# Redesigning a nanobody against a DUF362 domain-containing protein, one change at a time

Our target is a DUF362 domain-containing protein from a termite gut metagenome, and our binder is a nanobody of 113 residues. Here are the two sequences we begin with.

Target: MIPAHLESYYRPVTLRHGKSLKETKIHEAILDADVWINVPVLKHHGGANLSISMKNLMGIVWNRRYFHSHDLQQCIADICTLEKKPMLNVVDAYRLMKTNGPQGRTVADVVNTKAQFISQDIVAVDTAAAKFFNQVREMPLEIVGHLANGQALNLGTMNLDKLNVQRIRV

Starting nanobody: DVQLQASGGGSVQAGGSLRLSCVASQNVFRLGIKGWYRQVPGSQRERVALISGGKILYAGSVEGRFTISRDNAKNSIYLQMNNLKPEDSAVYYCRARNDDDYWGQGTQVTVSS

Predicted complex (target, then binder):
Amino acid sequence: MIPAHLESYYRPVTLRHGKSLKETKIHEAILDADVWINVPVLKHHGGANLSISMKNLMGIVWNRRYFHSHDLQQCIADICTLEKKPMLNVVDAYRLMKTNGPQGRTVADVVNTKAQFISQDIVAVDTAAAKFFNQVREMPLEIVGHLANGQALNLGTMNLDKLNVQRIRV
Amino acid sequence: DVQLQASGGGSVQAGGSLRLSCVASQNVFRLGIKGWYRQVPGSQRERVALISGGKILYAGSVEGRFTISRDNAKNSIYLQMNNLKPEDSAVYYCRARNDDDYWGQGTQVTVSS
């Protein structure tokens, strides 16, 4: 277990292709890893609209507050330009929150969707997961702005029709 | 309980303008989805304009004519509607959705040719 709360474990990195986030500090465990598998849980996020593979990379950054005070959707895409890349993105969509209950006022609905999305293409996997989420709870792809930003940075594609998509039932 | 109060509707001639306002009883417009929807009797409620996470999305039929804005200090969102057309006639509803889903009571917009 490597501590995540001490700045000394984070190293400065230049994001040469970043538009809003051009320099950041990345946890050394990620920079030193031989294999990195990104395993996000598909969920709503008040600021980013959705938290999936791209947003999950914020977890390796020291100063996450910078994202929220500067174009959050662009910063999420920018962190994905990190030269060290996850080998694979595995999105856990087994349970989705149809609504987040108010603080003590309503009951949160959980839907057992029993789904998983897997790809090396971080934009494509998140696009698939976002379309799936939108079937359960309104979330237009256009408002999940880091998807289009990631495509514009050549991180992957939102055009799933041009991919060889395999659907596996278990 | 959170209440959203929509206002600013009315009757105008085609080409006219209206400004809708929605005031919330609590700070519910800071995060999540907030915006305007409209409904013609007998049809489903349709999205007009949204703000979420610093992004703004307009329906294609209103882009360039409508402008959504937010004033967090007043717990308010607005819809400036310019160059109105008869097909813009509807009841307009404001919405705030993050953890909970809140809707205003609606305000009627009627555009005559």
């Amino acid at each position: 277990m490597i501590p995540a709360h001490l700045e000394s474990y984070y190293r400065p990195v230049t994001l040469r292709h970043g538009k809003s986030l051009k320099e950041t500090k990345i946890h050394e465990a990620i920079l030193d890893a031989d294999v990195w598998i990104n395993v996000p849980v598909l969920k709503h996020h008040g600021g980013a609209n959705l938290s999936i593979s791209m947003k999950n990379l914020m977890g390796i950054v020291w100063n996450r507050r910078y994202f929220h005070s500067h174009d959050l959707q662009q910063c999420i895409a920018d962190i994905c330009t990190l030269e060290k890349k996850p080998m694979l993105n595995v999105v856990d969509a087994y349970r989705l929150m149809k609504t987040n209950g108010p603080q003590g006022r309503t009951v949160a609905d959980v839907v057992n969707t029993k789904a998983q999305f897997i790809s090396q293409d971080i934009v494509a996997v998140d696009t698939a997961a976002a379309k799936f989420f939108n079937q359960v709870r309104e979330m237009p792809l256009e408002i999940v702005g880091h998807l289009a930003n990631g495509q514009a940075l050549n991180l992957g594609t939102m055009n799933l029709d041009k991919l060889n998509v395999q659907r596996i039932r278990v | 309980d959170v209440q959203l109060q929509a206002s600013g509707g009315g009757s105008v001639q085609a080409g006219g303008s209206l400004r809708l306002s929605c005031v919330a009883s609590q700070n519910v417009f800071r995060l999540g989805i907030k915006g305007w929807y409209r409904q013609v009797p007998g049809s489903q409620r349709e999205r007009v304009a949204l703000i979420s996470g610093g992004k703004i999305l307009y329906a294609g039929s209103v882009e360039g004519r409508f402008t959504i804005s937010r004033d967090n200090a007043k717990n308010s969102i607005y819809l400036q509607m310019n160059n109105l057309k008869p097909e813009d006639s509807a009841v307009y509803y404001c919405r705030a959705r993050n953890d909970d889903d809140y809707w205003g009571q609606g305000t009627q917009v009627t555009v005559s040719s």

Residues are numbered straight along each chain, not by an antibody scheme. Every structure and every outcome here was computed, and nothing was measured at the bench, so please hear each effect as a model's forecast.

## The site

The target offers mostly loops: one stretch from His44 to Asn49, then Asn100, then Arg137 to Pro140, running into a helix with Glu142 and Ile143. It is a mixed surface, with charge at Arg137 and Glu138 and greasy patches at Pro140 and Ile143.

In the starting model, the binder's Arg47 and Arg95 both formed salt bridges with the target's Glu138, and Tyr37 hydrogen-bonded to it. From CDR2, Leu57 lay against Pro140, Glu142 and Ile143, while Ser52 hydrogen-bonded to Asn49. CDR3 covered Arg137 and Asn100. Each design below changes the working design, meaning the best one so far.

## Leu57Phe

The first mutation, Leu57Phe in CDR2, was predicted to be deleterious. Leu57 had rested on the target's Pro140, Glu142 and Ile143. The model could not place the phenylalanine version reliably, so its new contacts are unknown. Phenylalanine is also greasy, so the likelier problem is its larger, flat ring. Leu57 stayed.

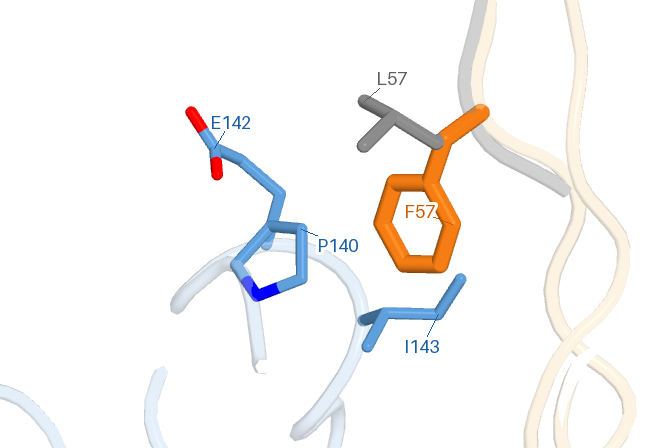
Close-up of Leu57Phe, with the variant laid onto the earlier design's pose: old side chain gray, new one orange, and target residues Pro140, Glu142 and Ile143 blue. The close-ups each come from a single predicted structure, whose polar contacts are dashed; some don't hold up in repeat predictions, and the text doesn't count them.

## Leu31Tyr

Leu31Tyr, in CDR1, was predicted to destabilize the complex. Leu31 had only brushed the target's Gly46, and the tyrosine variant had no dependable pose. So little contact was at stake that the contacts do not explain the loss. The working design was unchanged.

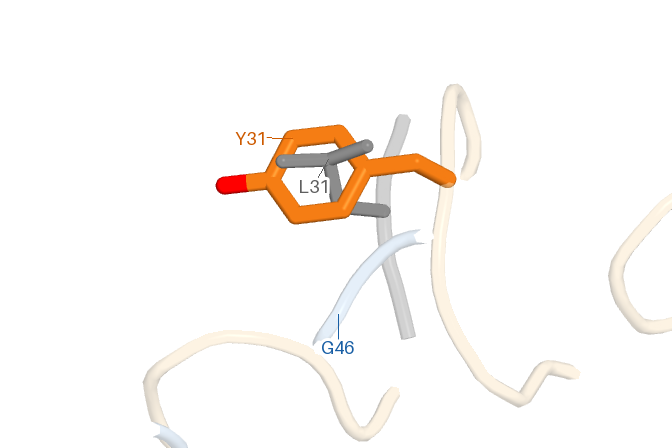
Close-up of Leu31Tyr beside the target's Gly46.

## Arg97Gln

Arg97Gln, in CDR3, was predicted to be beneficial. Arg97 had lain against the target's Arg137, two positive charges close together, while its side chain hydrogen-bonded to the backbone of Glu138. Gln97 lost that bond but still rested on Arg137. Relief of the charge repulsion probably outweighed the missing bond. Gln97 was carried forward.

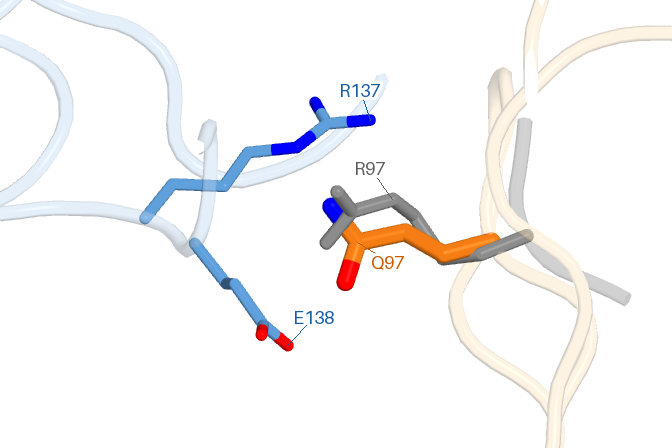
Close-up of Arg97Gln with the target's Arg137 and Glu138.

## Leu57Tyr

Back to CDR2, with Leu57Tyr on the new working design. This was predicted to be strongly deleterious. The leucine's contacts with Pro140, Glu142 and Ile143 were again at stake, and again the variant could not be placed with confidence. Tyrosine is bulky like phenylalanine and more polar, which may suit this greasy spot even less. Leu57 was kept.

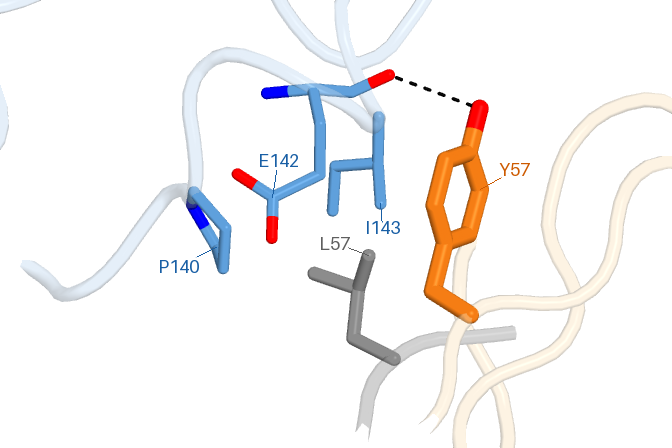
Close-up of Leu57Tyr with the target's Pro140, Glu142 and Ile143.

## Ser52Asp + Ile56Lys

Two CDR2 mutations came together here, and the pair was predicted to be highly destabilizing. Ser52 had hydrogen-bonded to the target's Asn49 and touched Ile143; Ile56 had no steady partner on the target. No trustworthy pose came back. A charged aspartate beside Ile143 is a plausible culprit, but this design cannot separate the two changes. Neither was kept.

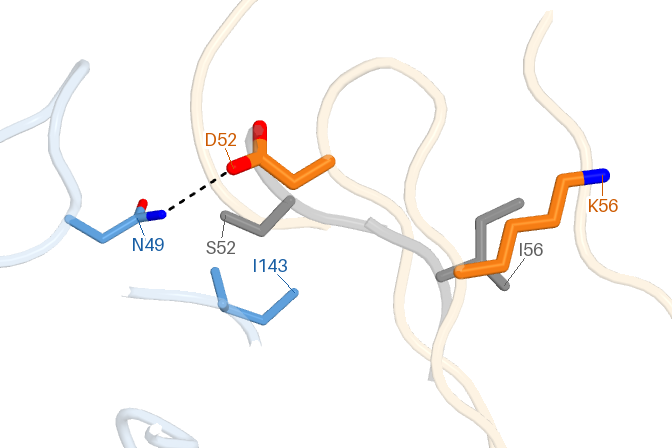
Close-up of Ser52Asp + Ile56Lys with the target's Asn49 and Ile143.

## Gln97Tyr + Asp100Asn

This CDR3 pair was predicted to be beneficial. Tyr97 still lay against the target's Arg137, and its side chain added a hydrogen bond to the backbone of Lys98. At position 100, the binder's aspartate gave up a salt bridge with Arg105, and Asn100 made only light contact with the target's Thr99 and Asn100. Elsewhere, Ile33 settled against Glu138 and Arg47 against Pro140. The tyrosine's broader surface may have paid for the lost salt bridge, though the two effects were never separated. Both mutations joined the working design.

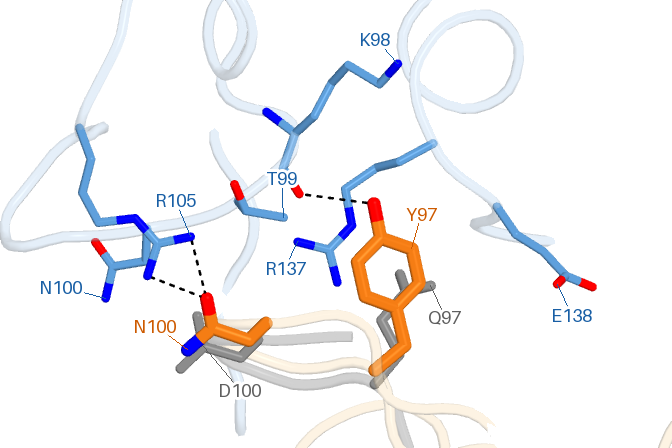
Close-up of Gln97Tyr + Asp100Asn with the target's Lys98, Thr99, Asn100, Arg105, Arg137 and Glu138.

## Leu50Asp + Gly53Leu + Asn98His

Two mutations in CDR2 and one in CDR3 made a design predicted to be severely deleterious. Leu50 had touched Glu138, Pro140 and Ile143 lightly, and Gly53 had skimmed Gly47, Asn49 and Gln73. Asn98 had done more, with a side-chain hydrogen bond to His44 and a backbone one to Arg137. The variant had no reliable pose. Aspartate would put a negative charge near Glu138, one likely source of trouble, but the blame cannot be divided among the three. All were dropped.

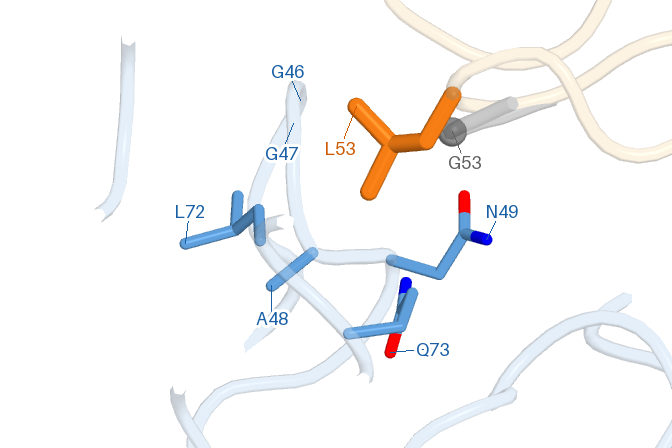
Close-up of Gly53Leu, with the variant laid onto the earlier design's pose, near the target's Gly46, Gly47, Ala48, Asn49, Leu72 and Gln73.

## Arg95Thr + Asn100Val

This CDR3 pair was predicted to be strongly destabilizing. Arg95 had held a salt bridge with the target's Glu138; Thr95 only grazed Arg137. Val100 found a new neighbor in Thr106, and the whole pose shifted. An uncharged threonine cannot replace a salt bridge, which probably mattered, although Asn100Val may have contributed. The working design stood.

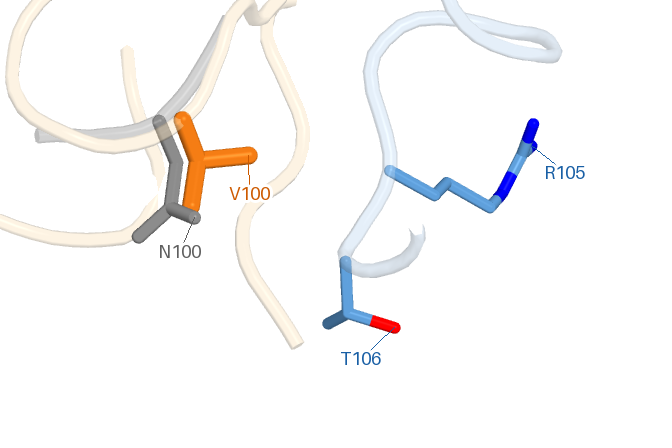
Close-up of Asn100Val, with the old binder laid onto the new pose, near the target's Arg105 and Thr106.

## Leu57Ser + Arg95His

One CDR2 mutation and one CDR3 mutation gave another design predicted to be highly deleterious. Ser57 still touched Pro140, Glu142 and Ile143, and even hydrogen-bonded to Glu142. His95, though, made only slight contact with Arg137 where Arg95 had bridged to Glu138, and in the shifted pose Tyr37 lost its own bond to Glu138. Weaker engagement of that acidic residue is the likeliest reason, with the serine's share unknown. Neither mutation was kept.

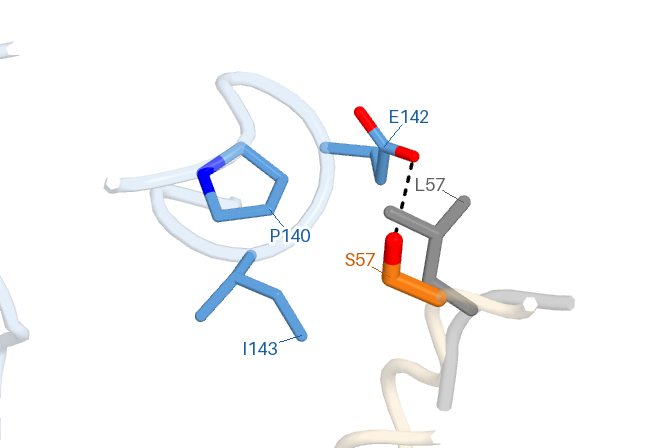
Close-up of Leu57Ser with the target's Pro140, Glu142 and Ile143.

## Gly32Tyr

Gly32Tyr, in CDR1, was predicted to be deleterious. Gly32 had shared a backbone-to-backbone hydrogen bond with the target's Gly46. Tyr32 lost it and found no steady contact of its own, perhaps because so large a side chain fits poorly there. Arg47 also left Pro140. Glycine stayed at 32.

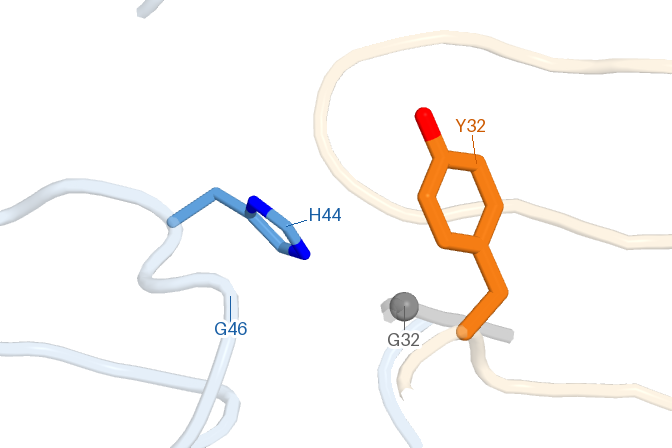
Close-up of Gly32Tyr with the target's His44 and Gly46.

## Tyr97Phe

Tyr97Phe, which strips one hydroxyl from CDR3, was predicted to be essentially neutral. The hydrogen bond to the Lys98 backbone disappeared, while the contact with Arg137 remained. That suggests the ring counted for more than the hydroxyl in this pose. With no gain to bank, the working design kept Tyr97.

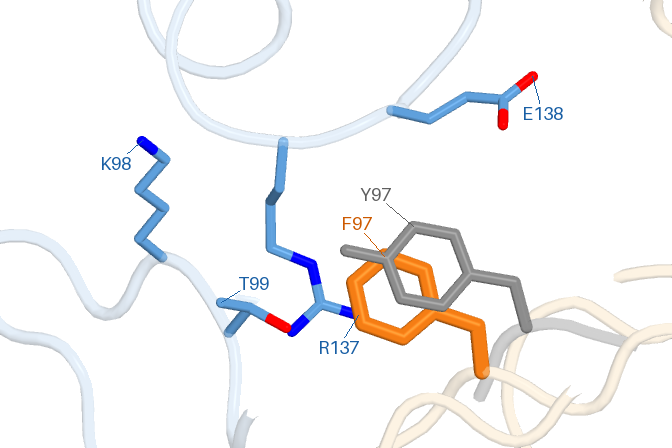
Close-up of Tyr97Phe with the target's Lys98, Thr99, Arg137 and Glu138.

## Gly32Asn + Ile56Lys + Asp99His

These three mutations, one in each CDR, were together predicted to stabilize the complex. Asn32 lost the glycine's backbone bond to Gly46, but its side chain hydrogen-bonded to Asn49 and to the backbone of Gly47. Asp99 had bonded to the target's Asn100; His99 turned instead to His44, with a hydrogen bond and close packing. Residue 56 had no steady target contact before or after. The pose shifted as well, bringing Ile33 to Asn49 and Met139. The new polar contacts from 32 and 99 are a reasonable explanation, but credit belongs to the set. All three were carried forward.

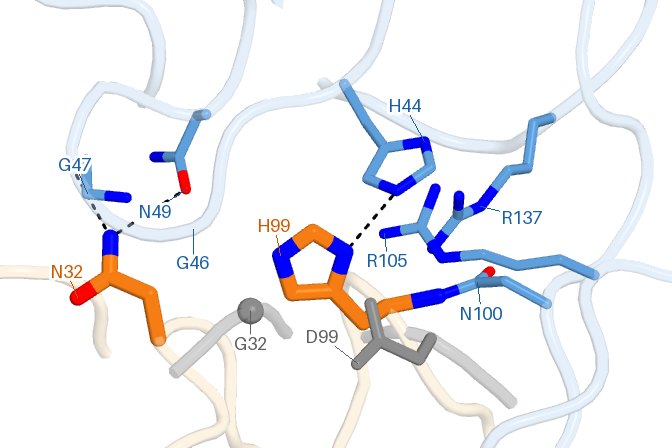
Close-up of Asp99His + Gly32Asn with the target's His44, Gly46, Gly47, Asn49, Asn100, Arg105 and Arg137.

## Leu57Lys

Leu57Lys, in CDR2, was predicted to be severely deleterious. In the new working design Leu57 sat against Pro140 and Glu142. Lysine could in principle have courted the acidic Glu142, yet no dependable pose emerged. A charged chain probably replaces the greasy contact with Pro140 poorly. Leucine remained.

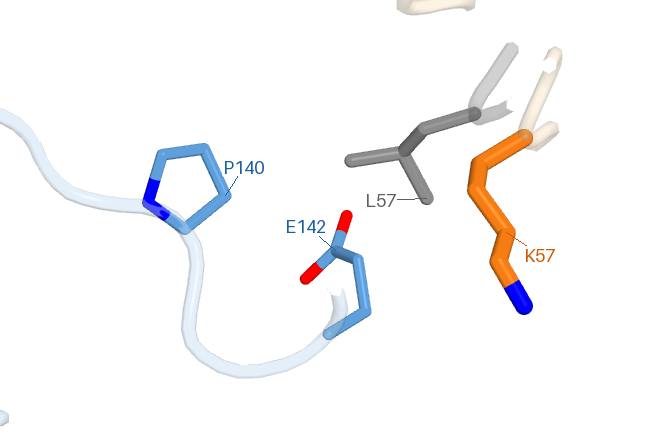
Close-up of Leu57Lys with the target's Pro140 and Glu142.

## Tyr102Met

Tyr102Met, late in CDR3, was predicted to be harmful. Tyr102 had no steady target contact, and Met102 merely grazed Pro102, so the direct contacts do not explain the result. Losses appeared elsewhere: Asn32 no longer bonded to Asn49, nor His99 to His44. Tyr102 was retained.

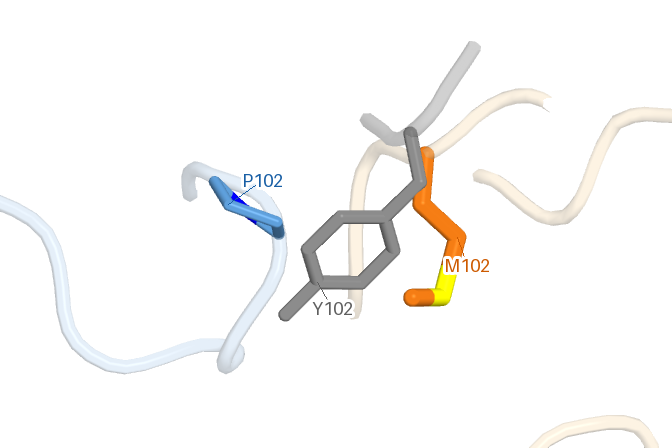
Close-up of Tyr102Met with the target's Pro102.

## Lys55Asn + His99Gln + Asn100His

This trio, one in CDR2 and two in CDR3, was predicted to be deleterious. Asn55 moved against Ile143, where Lys55 had lightly touched Glu142. Gln99 kept the hydrogen bond to His44 but lost the packing against it, perhaps for want of an aromatic ring. Residue 100 touched the target's Asn100 only faintly either way. The three effects cannot be told apart, and the working design held.

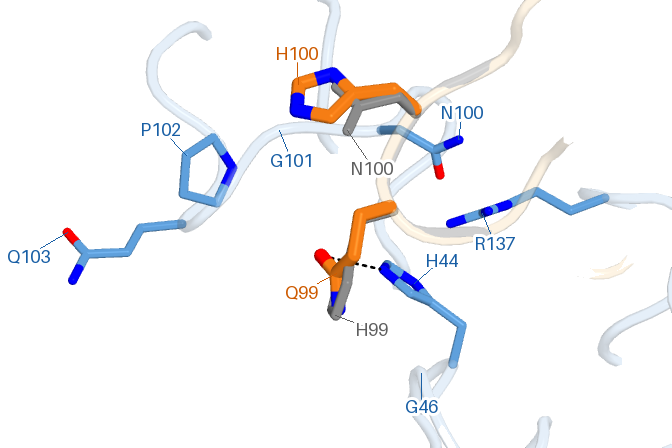
Close-up of His99Gln + Asn100His with the target's His44, Gly46, Asn100, Gly101, Pro102, Gln103 and Arg137.

## Tyr97Leu

Tyr97Leu, in CDR3, was predicted to be strongly destabilizing. By now the Tyr97 side chain was hydrogen-bonded to the backbone of Glu138. Leu97 lost that bond and lay against Arg137 instead, while Asn98 lost its bond to the His45 backbone. Since phenylalanine had been tolerated in the earlier pose, the missing ring may matter as much as the missing hydroxyl. Tyr97 stayed.

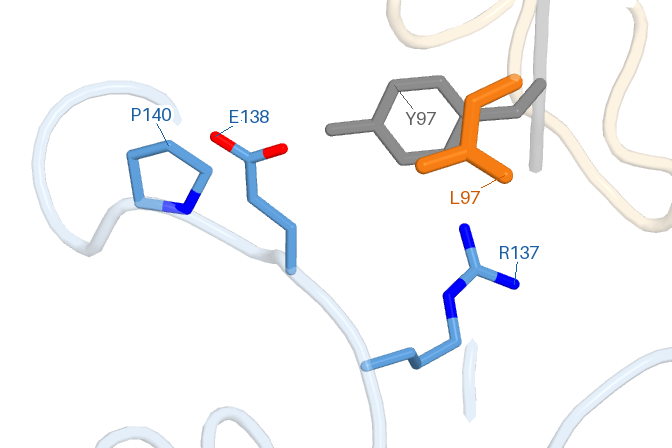
Close-up of Tyr97Leu with the target's Arg137, Glu138 and Pro140.

## The final design

The best design overall was therefore the one formed by Gly32Asn + Ile56Lys + Asp99His on top of the earlier Tyr97 and Asn100. It was predicted to be a large improvement on the starting nanobody, with a confidently modelled interface.

Final nanobody: DVQLQASGGGSVQAGGSLRLSCVASQNVFRLNIKGWYRQVPGSQRERVALISGGKKLYAGSVEGRFTISRDNAKNSIYLQMNNLKPEDSAVYYCRAYNHNDYWGQGTQVTVSS

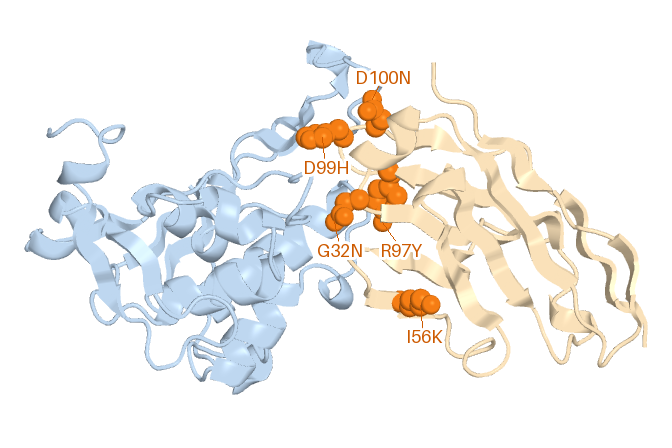
The whole final complex, with the target pale blue, the binder pale orange, and the side chains that differ from the start shown as orange spheres.

## What this target wants from a binder

The predictions favor a binder that grips Glu138 firmly. In the final model Arg47 and Arg95 both form salt bridges with it, and Tyr37 and Tyr97 add hydrogen bonds. Keep arginine at 95: both designs that replaced it fared far worse, though each carried a second mutation.

Position 57 favors leucine beside Pro140 and Glu142. Phenylalanine, tyrosine and lysine all fared worse alone, as did serine alongside a change at 95. Avoid bulk and charge there.

At 97, facing Arg137 and Glu138, avoid positive charge and favor an aromatic residue. Glutamine improved on arginine, tyrosine went further together with Asp100Asn, phenylalanine matched tyrosine, and leucine fell far behind.

Around His44 to Asn49, the predictions favor compact polar or aromatic groups that can hydrogen-bond: asparagine at 32, where tyrosine fared worse, and histidine at 99. Both arrived in a group, so their separate worth is unproven. Ser52 and Asn98 also bond in this region, and the designs that altered them failed, again in company.

Finally, distance from the target does not make a position free. Tyr102 had no steady contact, yet replacing it was predicted to hurt. Lysine at 56 appeared in one poor design and one good one, so its own effect remains open.